# Binding a bacterial glycosyltransferase: questions on a two-helix minibinder

The target is a glycosyltransferase from a Bacillota bacterium, possibly a single domain of it. Enzymes of this family transfer sugar units onto acceptor molecules.

Target sequence: MKFSLLVPRKADHGIRDHHWSLVKKRYQKLMPKVEICTGYDNSKLFCRSKAVNRAAKKATGNILIIVDADVIFEPELLEKIAAVIDLHPWIIPYKNGIFLTKEATNRFIKKGLPAKVKIKGEDIERSYLGKGQLINVMKRECFEAVQGLDERFNGWGLEDFAFRVSLDTICGKHFNMDQNVYHLWHPRAKRNHINASKNKNLYLRYLEAEDDVIKMNKLISERIK

The binder is a 63-residue minibinder whose two helices both face the target.

Starting design: MKKEILNKLIRKLDDLFRGFEDAIEESESSGIASAGIDFDEEEIFDLFEKQLDEIIDEYDKER

Here is the predicted structure of the unmutated complex.
Amino acid sequence: MKFSLLVPRKADHGIRDHHWSLVKKRYQKLMPKVEICTGYDNSKLFCRSKAVNRAAKKATGNILIIVDADVIFEPELLEKIAAVIDLHPWIIPYKNGIFLTKEATNRFIKKGLPAKVKIKGEDIERSYLGKGQLINVMKRECFEAVQGLDERFNGWGLEDFAFRVSLDTICGKHFNMDQNVYHLWHPRAKRNHINASKNKNLYLRYLEAEDDVIKMNKLISERIK
Amino acid sequence: MKKEILNKLIRKLDDLFRGFEDAIEESESSGIASAGIDFDEEEIFDLFEKQLDEIIDEYDKER
């Protein structure tokens, strides 16, 4: 069982690049057996799907972990994933994605991003239930069966939810684990919304194909890769 | 039943996306926050992402 992290990136030559250098060192220190595969999309309109798919081309592991560059988790999560990955089609390895405040992020960085993440209520800027954002785990065969992420989701989002729907339909229903994962704070860059409606309409096509293997395979094959 | 739930989601997403597009267009055209409310694009995006996640959560619970 060999894990590969697929880490989508856009270089910002600023705080997010700095945070990734620290998170990468944290992986190397705490999880040294994990292969780290970065995938870049540095185009004006960041395509997370392209970045993930590029990282996947570099990966040699049989278990893929798609994880955003500014997400951290306690190392015990890998052992828990290893215990259940053969029992489920794929995994969303958390219940709550906790977005840290600027102050909490800076405190954790000062402490060297320790293995144990101890937070209080005031350290939480916001949190979301695990729906396929932030981090996903699947066998390589599952990733390949859905042909990775749909690169037609260009900028802005919804590619992760469409990916979840494709995996649930083709590979089977995911398992949500009960842990927390943590997202480091960063200042927001100006976002481009030009494809928001296009992405919404494409996502709705995935919802229409949900639980219909024939329709979902037809939609996936449409990408022509 | 599944069709009904999906149609409800579609209507909520359409309303959310229309509101978002209107807010962004208003922000870009004014150059200054309108009507005594001071919004920038990042605040508009944050509110939109929060509302989107809430709508998807509701759909996930109902299906």

The site combines greasy and charged surface. Target residues Trp156, Leu158, Phe161, Tyr203, Leu204 and Leu207 offer nonpolar or aromatic surface. Around them lie the basic residues Lys131, Arg164, Arg188, Arg191 and Lys200, with acidic Glu210 and Asp211 at one edge. In the starting design, helix 1 of the binder runs along Tyr203, Leu204 and Leu207, while helix 2 covers Trp156 and several of the basic residues.

Structures and outcomes alike are computed: a model judges each sequence change from the interface it predicts, and nothing here is measured. Each round tests one mutation against the running best, which at first is the starting design.

## Round 1: p.Glu21Tyr

Q: Glu21, on helix 1 of the binder, hydrogen-bonds to the target's Ser197. Would the p.Glu21Tyr variant bind the target less well than the running best?

A: Yes, far less well, by prediction, so the starting design stays the running best. The model cannot place the variant reliably, so no new contacts can be described. A likely reason is that tyrosine is much bulkier than glutamate and lacks its negative charge, making it a poor substitute beside a small polar serine.

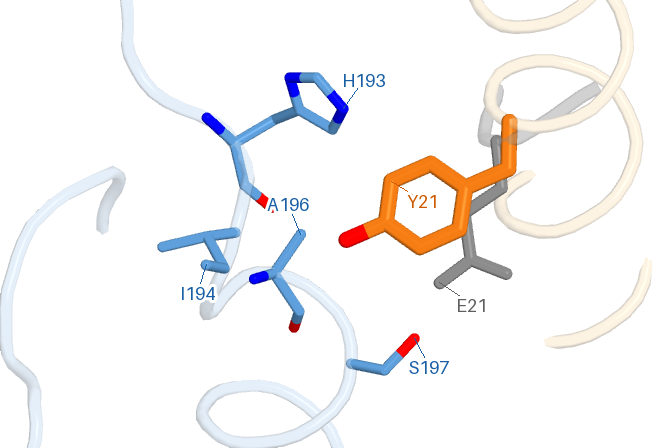
Close-up of p.Glu21Tyr laid onto the earlier design's pose, with the old side chain gray, the new one orange and target residues His193, Ile194, Ala196 and Ser197 blue. Only one of the repeated predictions is pictured each time, with dashes for its possible hydrogen bonds; the text counts only contacts that most of the models share.

## Round 2: p.Phe17Trp

Q: Phe17, also on helix 1, packs against the target's Trp156, Ala196 and Lys200. Does p.Phe17Trp weaken the interaction between the binder and the target?

A: Yes, the predicted interaction weakens greatly, and the running best is unchanged. No trustworthy pose emerges for the tryptophan. Both side chains are aromatic, so size is the more probable problem: the space that holds phenylalanine may not admit the larger ring system.

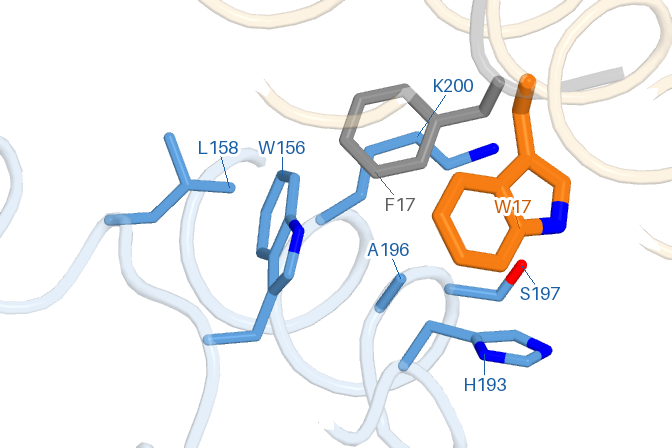
Close-up of p.Phe17Trp laid onto the earlier design's pose, with target residues Trp156, Leu158, His193, Ala196, Ser197 and Lys200.

## Round 3: p.Phe20Leu

Q: Phe20, on helix 1, lies against the target's His193. Is the binding of the binder to the target lower or higher after p.Phe20Leu?

A: Lower, and by a large margin in the prediction; the starting design is kept. The variant's position is too uncertain to read contacts from. Leucine is still greasy but has no aromatic ring, so the loss probably reflects poorer packing against the histidine ring.

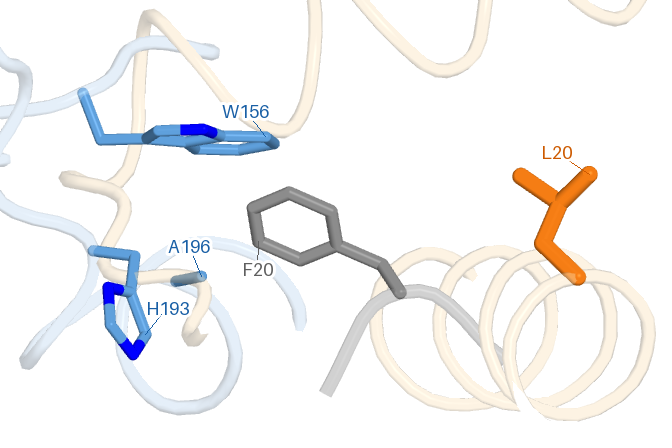
Close-up of p.Phe20Leu laid onto the earlier design's pose, with target residues Trp156, His193 and Ala196.

## Round 4: p.Ile56Trp

Q: Ile56, on helix 2 of the binder, packs on the target's Lys131 and Phe161. Would you kindly tell me whether the p.Ile56Trp variant is a gain or a loss for binding, in your view?

A: Seemingly a loss, a plain one in the prediction, and the mutation is not carried forward. The modelled interface is too unsure to show what the tryptophan touches. Crowding is a reasonable guess, since tryptophan is far larger than isoleucine.

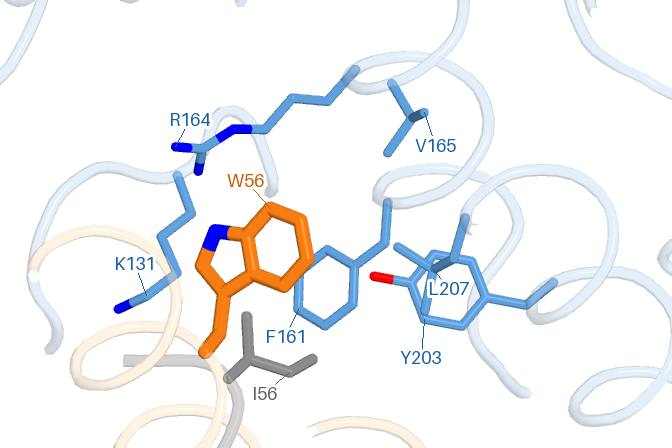
Close-up of p.Ile56Trp, with target residues Lys131, Phe161, Arg164, Val165, Tyr203 and Leu207.

## Round 5: p.Leu13Trp

Q: Leu13, on helix 1, packs against the target's Tyr203. Verdict on p.Leu13Trp?

A: Detrimental, with a large predicted drop, so the running best stands. Again the variant has no dependable pose. The likeliest explanation is bulk: leucine's compact side chain suits the space beside Tyr203, and tryptophan asks for more room.

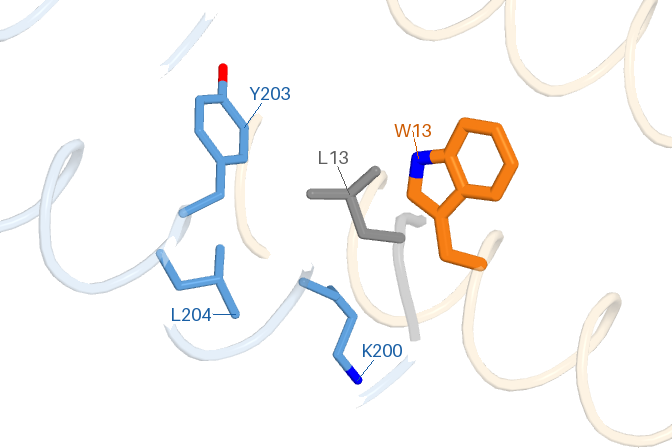
Close-up of p.Leu13Trp laid onto the earlier design's pose, with target residues Lys200, Tyr203 and Leu204.

## Round 6: p.Glu49Gln

Q: Glu49, on helix 2, forms a salt bridge with the target's Arg191. Would the p.Glu49Gln variant bind the target less well than the running best?

A: Yes, much less well, the model predicts, and Glu49 is retained. The new side chain cannot be located with confidence. Glutamine is nearly the same size as glutamate but uncharged, so the missing attraction to Arg191 is the natural suspect.

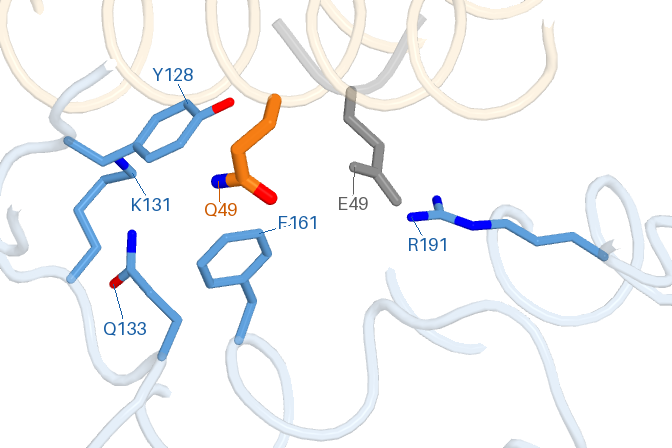
Close-up of p.Glu49Gln laid onto the earlier design's pose, with target residues Tyr128, Lys131, Gln133, Phe161 and Arg191.

## Round 7: p.Asp60Tyr

Q: Asp60, near the end of helix 2, makes a salt bridge with the target's Arg164. Does p.Asp60Tyr weaken the interaction between the binder and the target?

A: Yes, the predicted interaction is plainly weaker, and the starting design remains the running best. The model settles on no firm placement for the tyrosine. Tyrosine carries no negative charge to pair with Arg164, which may account for the loss.

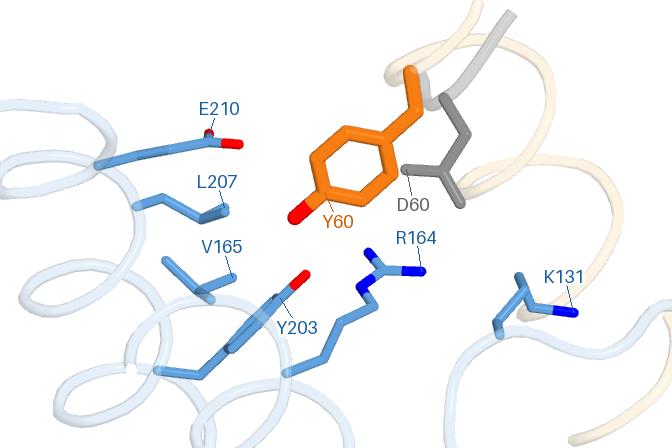
Close-up of p.Asp60Tyr laid onto the earlier design's pose, with target residues Lys131, Arg164, Val165, Tyr203, Leu207 and Glu210.

## Round 8: p.Arg63Glu

Q: Arg63, the binder's last residue, forms a salt bridge with the target's Glu210, although the target's Arg164 and Lys173, of like charge, are also close. Is the binding of the binder to the target lower or higher after p.Arg63Glu?

A: Lower, by a wide predicted margin, and the mutation is dropped. No clear set of new contacts can be read. Reversing the charge might seem to suit Arg164 and Lys173, but it also replaces attraction to Glu210 with repulsion, and that probably costs more.

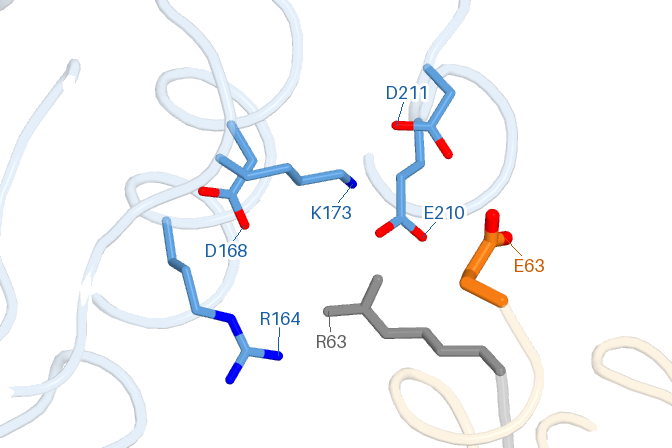
Close-up of p.Arg63Glu laid onto the earlier design's pose, with target residues Arg164, Asp168, Lys173, Glu210 and Asp211.

## Round 9: p.Asp14Asn

Q: Asp14, on helix 1, forms a salt bridge with the target's Lys200. Would you kindly tell me whether the p.Asp14Asn variant is a gain or a loss for binding, in your view?

A: Seemingly a gain, and a large one in the prediction; this variant becomes the running best. Asn14 hydrogen-bonds to Lys200 in place of the salt bridge. Elsewhere on the binder, Asp46 gains a salt bridge with the target's Arg191, Leu52 reaches Phe161 and Ile56 reaches Tyr203. These added contacts may contribute, but the local exchange alone does not explain so large a gain.

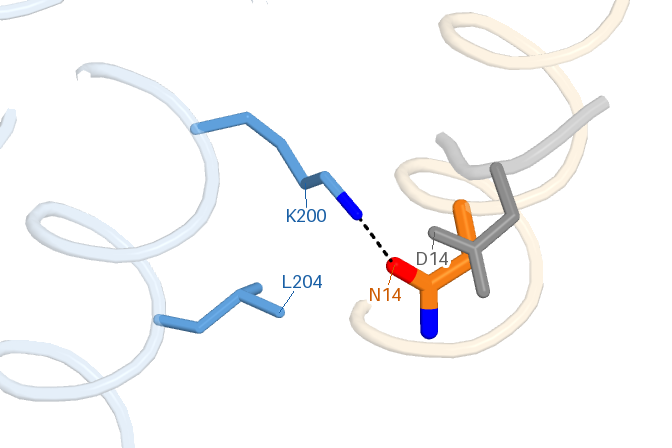
Close-up of p.Asp14Asn, with target residues Lys200 and Leu204.

## Round 10: p.Phe39Glu

Q: Phe39, on helix 2, has no steady contact with the target. Verdict on p.Phe39Glu?

A: Beneficial, a plain predicted improvement, and the mutation joins p.Asp14Asn in the running best. Glu39 makes no steady contact either. Nearby, the binder's Glu42 gains a salt bridge with the target's Arg191, while Tyr59 no longer packs on Glu210. Perhaps an added negative charge suits this strongly basic part of the target, though no direct contact shows it.

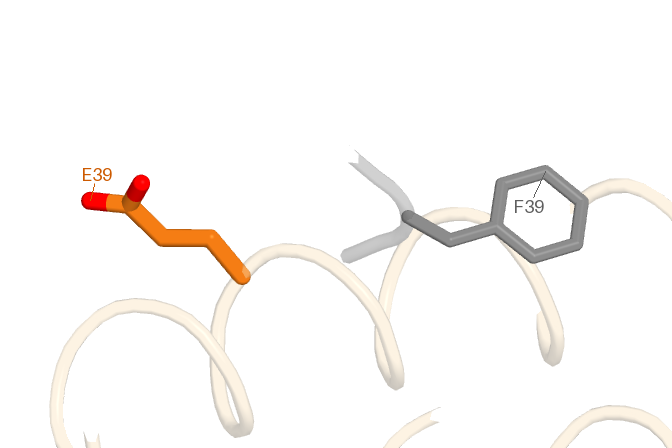
Close-up of p.Phe39Glu, with the old binder laid onto the new pose and no target residue close enough to be drawn.

## Round 11: p.Phe17Ala

Q: In the running best, Phe17 of the binder packs on the target's Leu158, Ala196 and Lys200. Would the p.Phe17Ala variant bind the target less well than the running best?

A: Yes, far less well, according to the prediction, so Phe17 stays. The alanine variant has no pose worth interpreting. Alanine is too small to fill the space phenylalanine occupies, so lost packing is the probable cause. With round 2, this suggests that the position is sensitive to size in both directions.

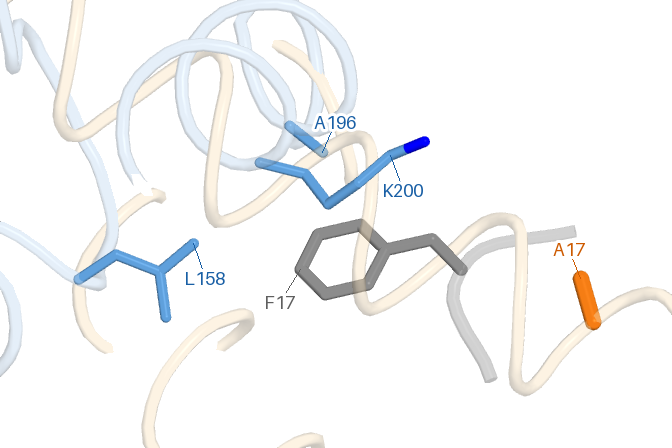
Close-up of p.Phe17Ala laid onto the earlier design's pose, with target residues Leu158, Ala196 and Lys200.

## Round 12: p.Phe48Ile

Q: Phe48, on helix 2, packs against the target's Trp156. Does p.Phe48Ile weaken the interaction between the binder and the target?

A: Yes, the weakening is large in the prediction, and the running best does not change. Where the isoleucine would sit remains unclear. It keeps the greasy character but loses the aromatic ring, which is probably a better partner for tryptophan.

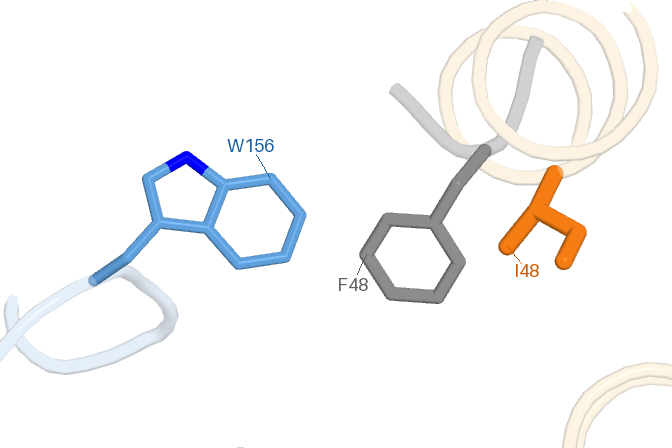
Close-up of p.Phe48Ile laid onto the earlier design's pose, with target residue Trp156.

## Round 13: p.Phe45Trp

Q: Phe45, on helix 2, packs on the target's Trp156, Arg191 and His193. Is the binding of the binder to the target lower or higher after p.Phe45Trp?

A: Higher, a plain gain by prediction, and the mutation is carried forward. Trp45 keeps all three contacts and adds Asn192. Elsewhere on the binder, Phe17 and Leu52 now pack on Trp156 and Asp57 on Lys131, while Asp38 loses its salt bridge with Lys190 and Glu42 its backbone hydrogen bond to Arg191. The larger aromatic surface probably helps here.

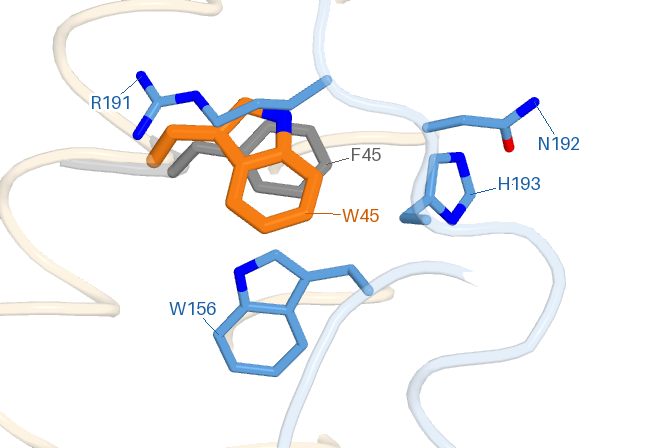
Close-up of p.Phe45Trp, with target residues Trp156, Arg191, Asn192 and His193.

## Round 14: p.Lys61Glu

Q: Lys61, near the end of helix 2, touches nothing steadily on the target. Would you kindly tell me whether the p.Lys61Glu variant is a gain or a loss for binding, in your view?

A: Seemingly neither; the prediction is a wash, and the running best keeps Lys61. Glu61 makes no steady contact, and the binder's Asp57 stops packing on the target's Lys131. The lack of direct contact probably explains why even a charge reversal matters so little.

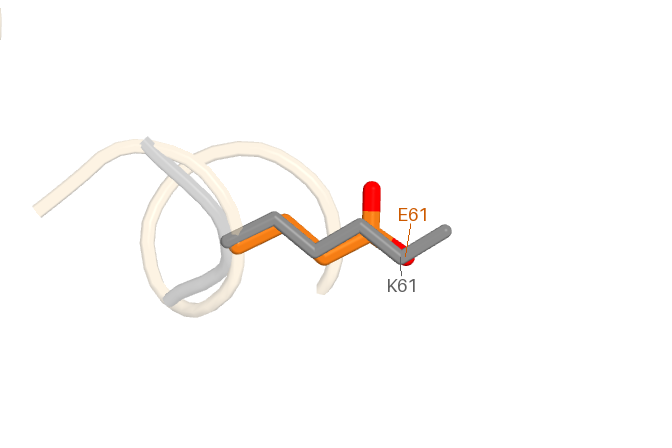
Close-up of p.Lys61Glu, with no target residue close enough to be drawn.

## Round 15: p.Ser27Val

Q: Ser27, on helix 1, has no steady contact with the target. Verdict on p.Ser27Val?

A: Neutral, as far as the model can tell, and the running best keeps its serine. Val27 makes no steady contact either, so trading a small polar side chain for a greasy one probably changes little at the interface.

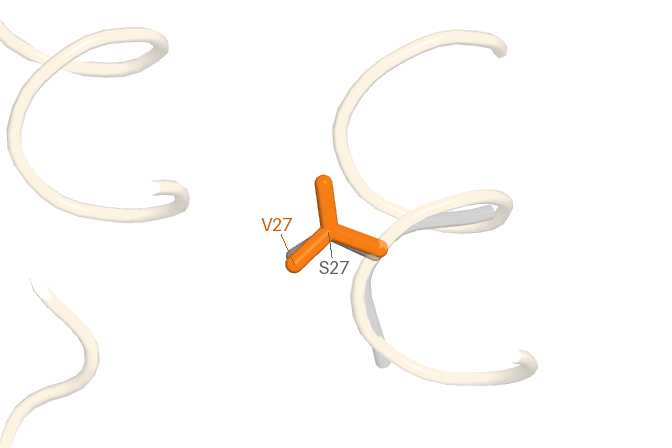
Close-up of p.Ser27Val, with no target residue close enough to be drawn.

## Round 16: p.Phe48Tyr

Q: Phe48 of the binder still packs against the target's Trp156. Would the p.Phe48Tyr variant bind the target less well than the running best?

A: Yes, less well, by a plain predicted margin, so Phe48 is kept. Tyr48 has no steady contact with the target. Tyrosine retains the aromatic ring but adds a polar hydroxyl, which may be unwelcome against Trp156.

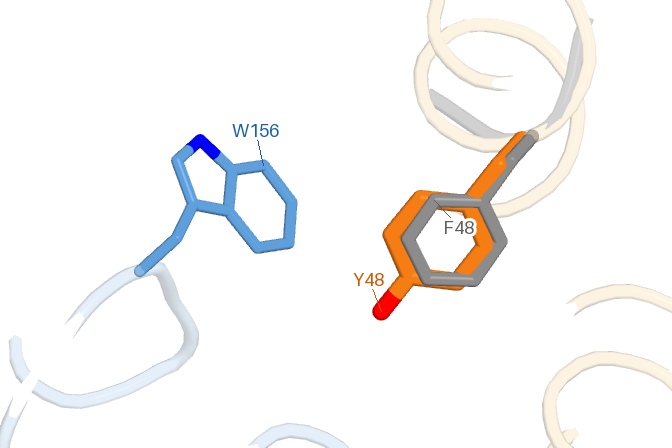
Close-up of p.Phe48Tyr, with target residue Trp156.

## The final design

The overall best is the variant from round 13, which carries p.Asp14Asn, p.Phe39Glu and p.Phe45Trp. It is predicted to bind far better than the starting design, and its modelled interface is confident.

Final design: MKKEILNKLIRKLNDLFRGFEDAIEESESSGIASAGIDEDEEEIWDLFEKQLDEIIDEYDKER

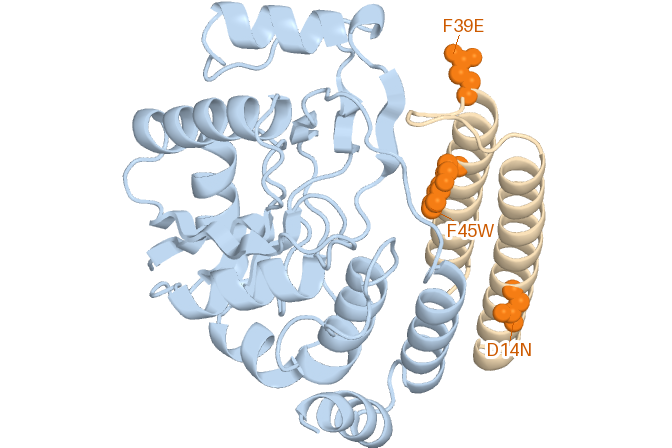
The whole final complex, with the target pale blue, the binder pale orange and the side chains that differ from the start shown as orange spheres.

## What this target wants from a binder

The predictions favor a greasy core with charges matched around it. On helix 1, position 13 favors leucine over tryptophan beside the target's Tyr203, position 17 favors phenylalanine over both larger and smaller side chains, and position 20 favors phenylalanine over leucine against His193. On helix 2, position 48 wants a ring without a hydroxyl against Trp156, and position 56 favors isoleucine over tryptophan. Position 45 is where tryptophan does help, so extra bulk must be judged site by site.

Among the polar positions, the predictions favor keeping Glu49 for Arg191, Asp60 for Arg164, Arg63 for Glu210 and Glu21 for Ser197. Losing or reversing these charges is best avoided. Position 14 is a caution against treating that as a universal rule: neutral asparagine is preferred to aspartate beside Lys200, for reasons the contacts only partly show.

Away from direct contact, positions 27 and 61 tolerate the changes tried, whereas glutamate at position 39 is predicted to help. A residue without a steady contact can therefore still matter, even when the reason stays uncertain.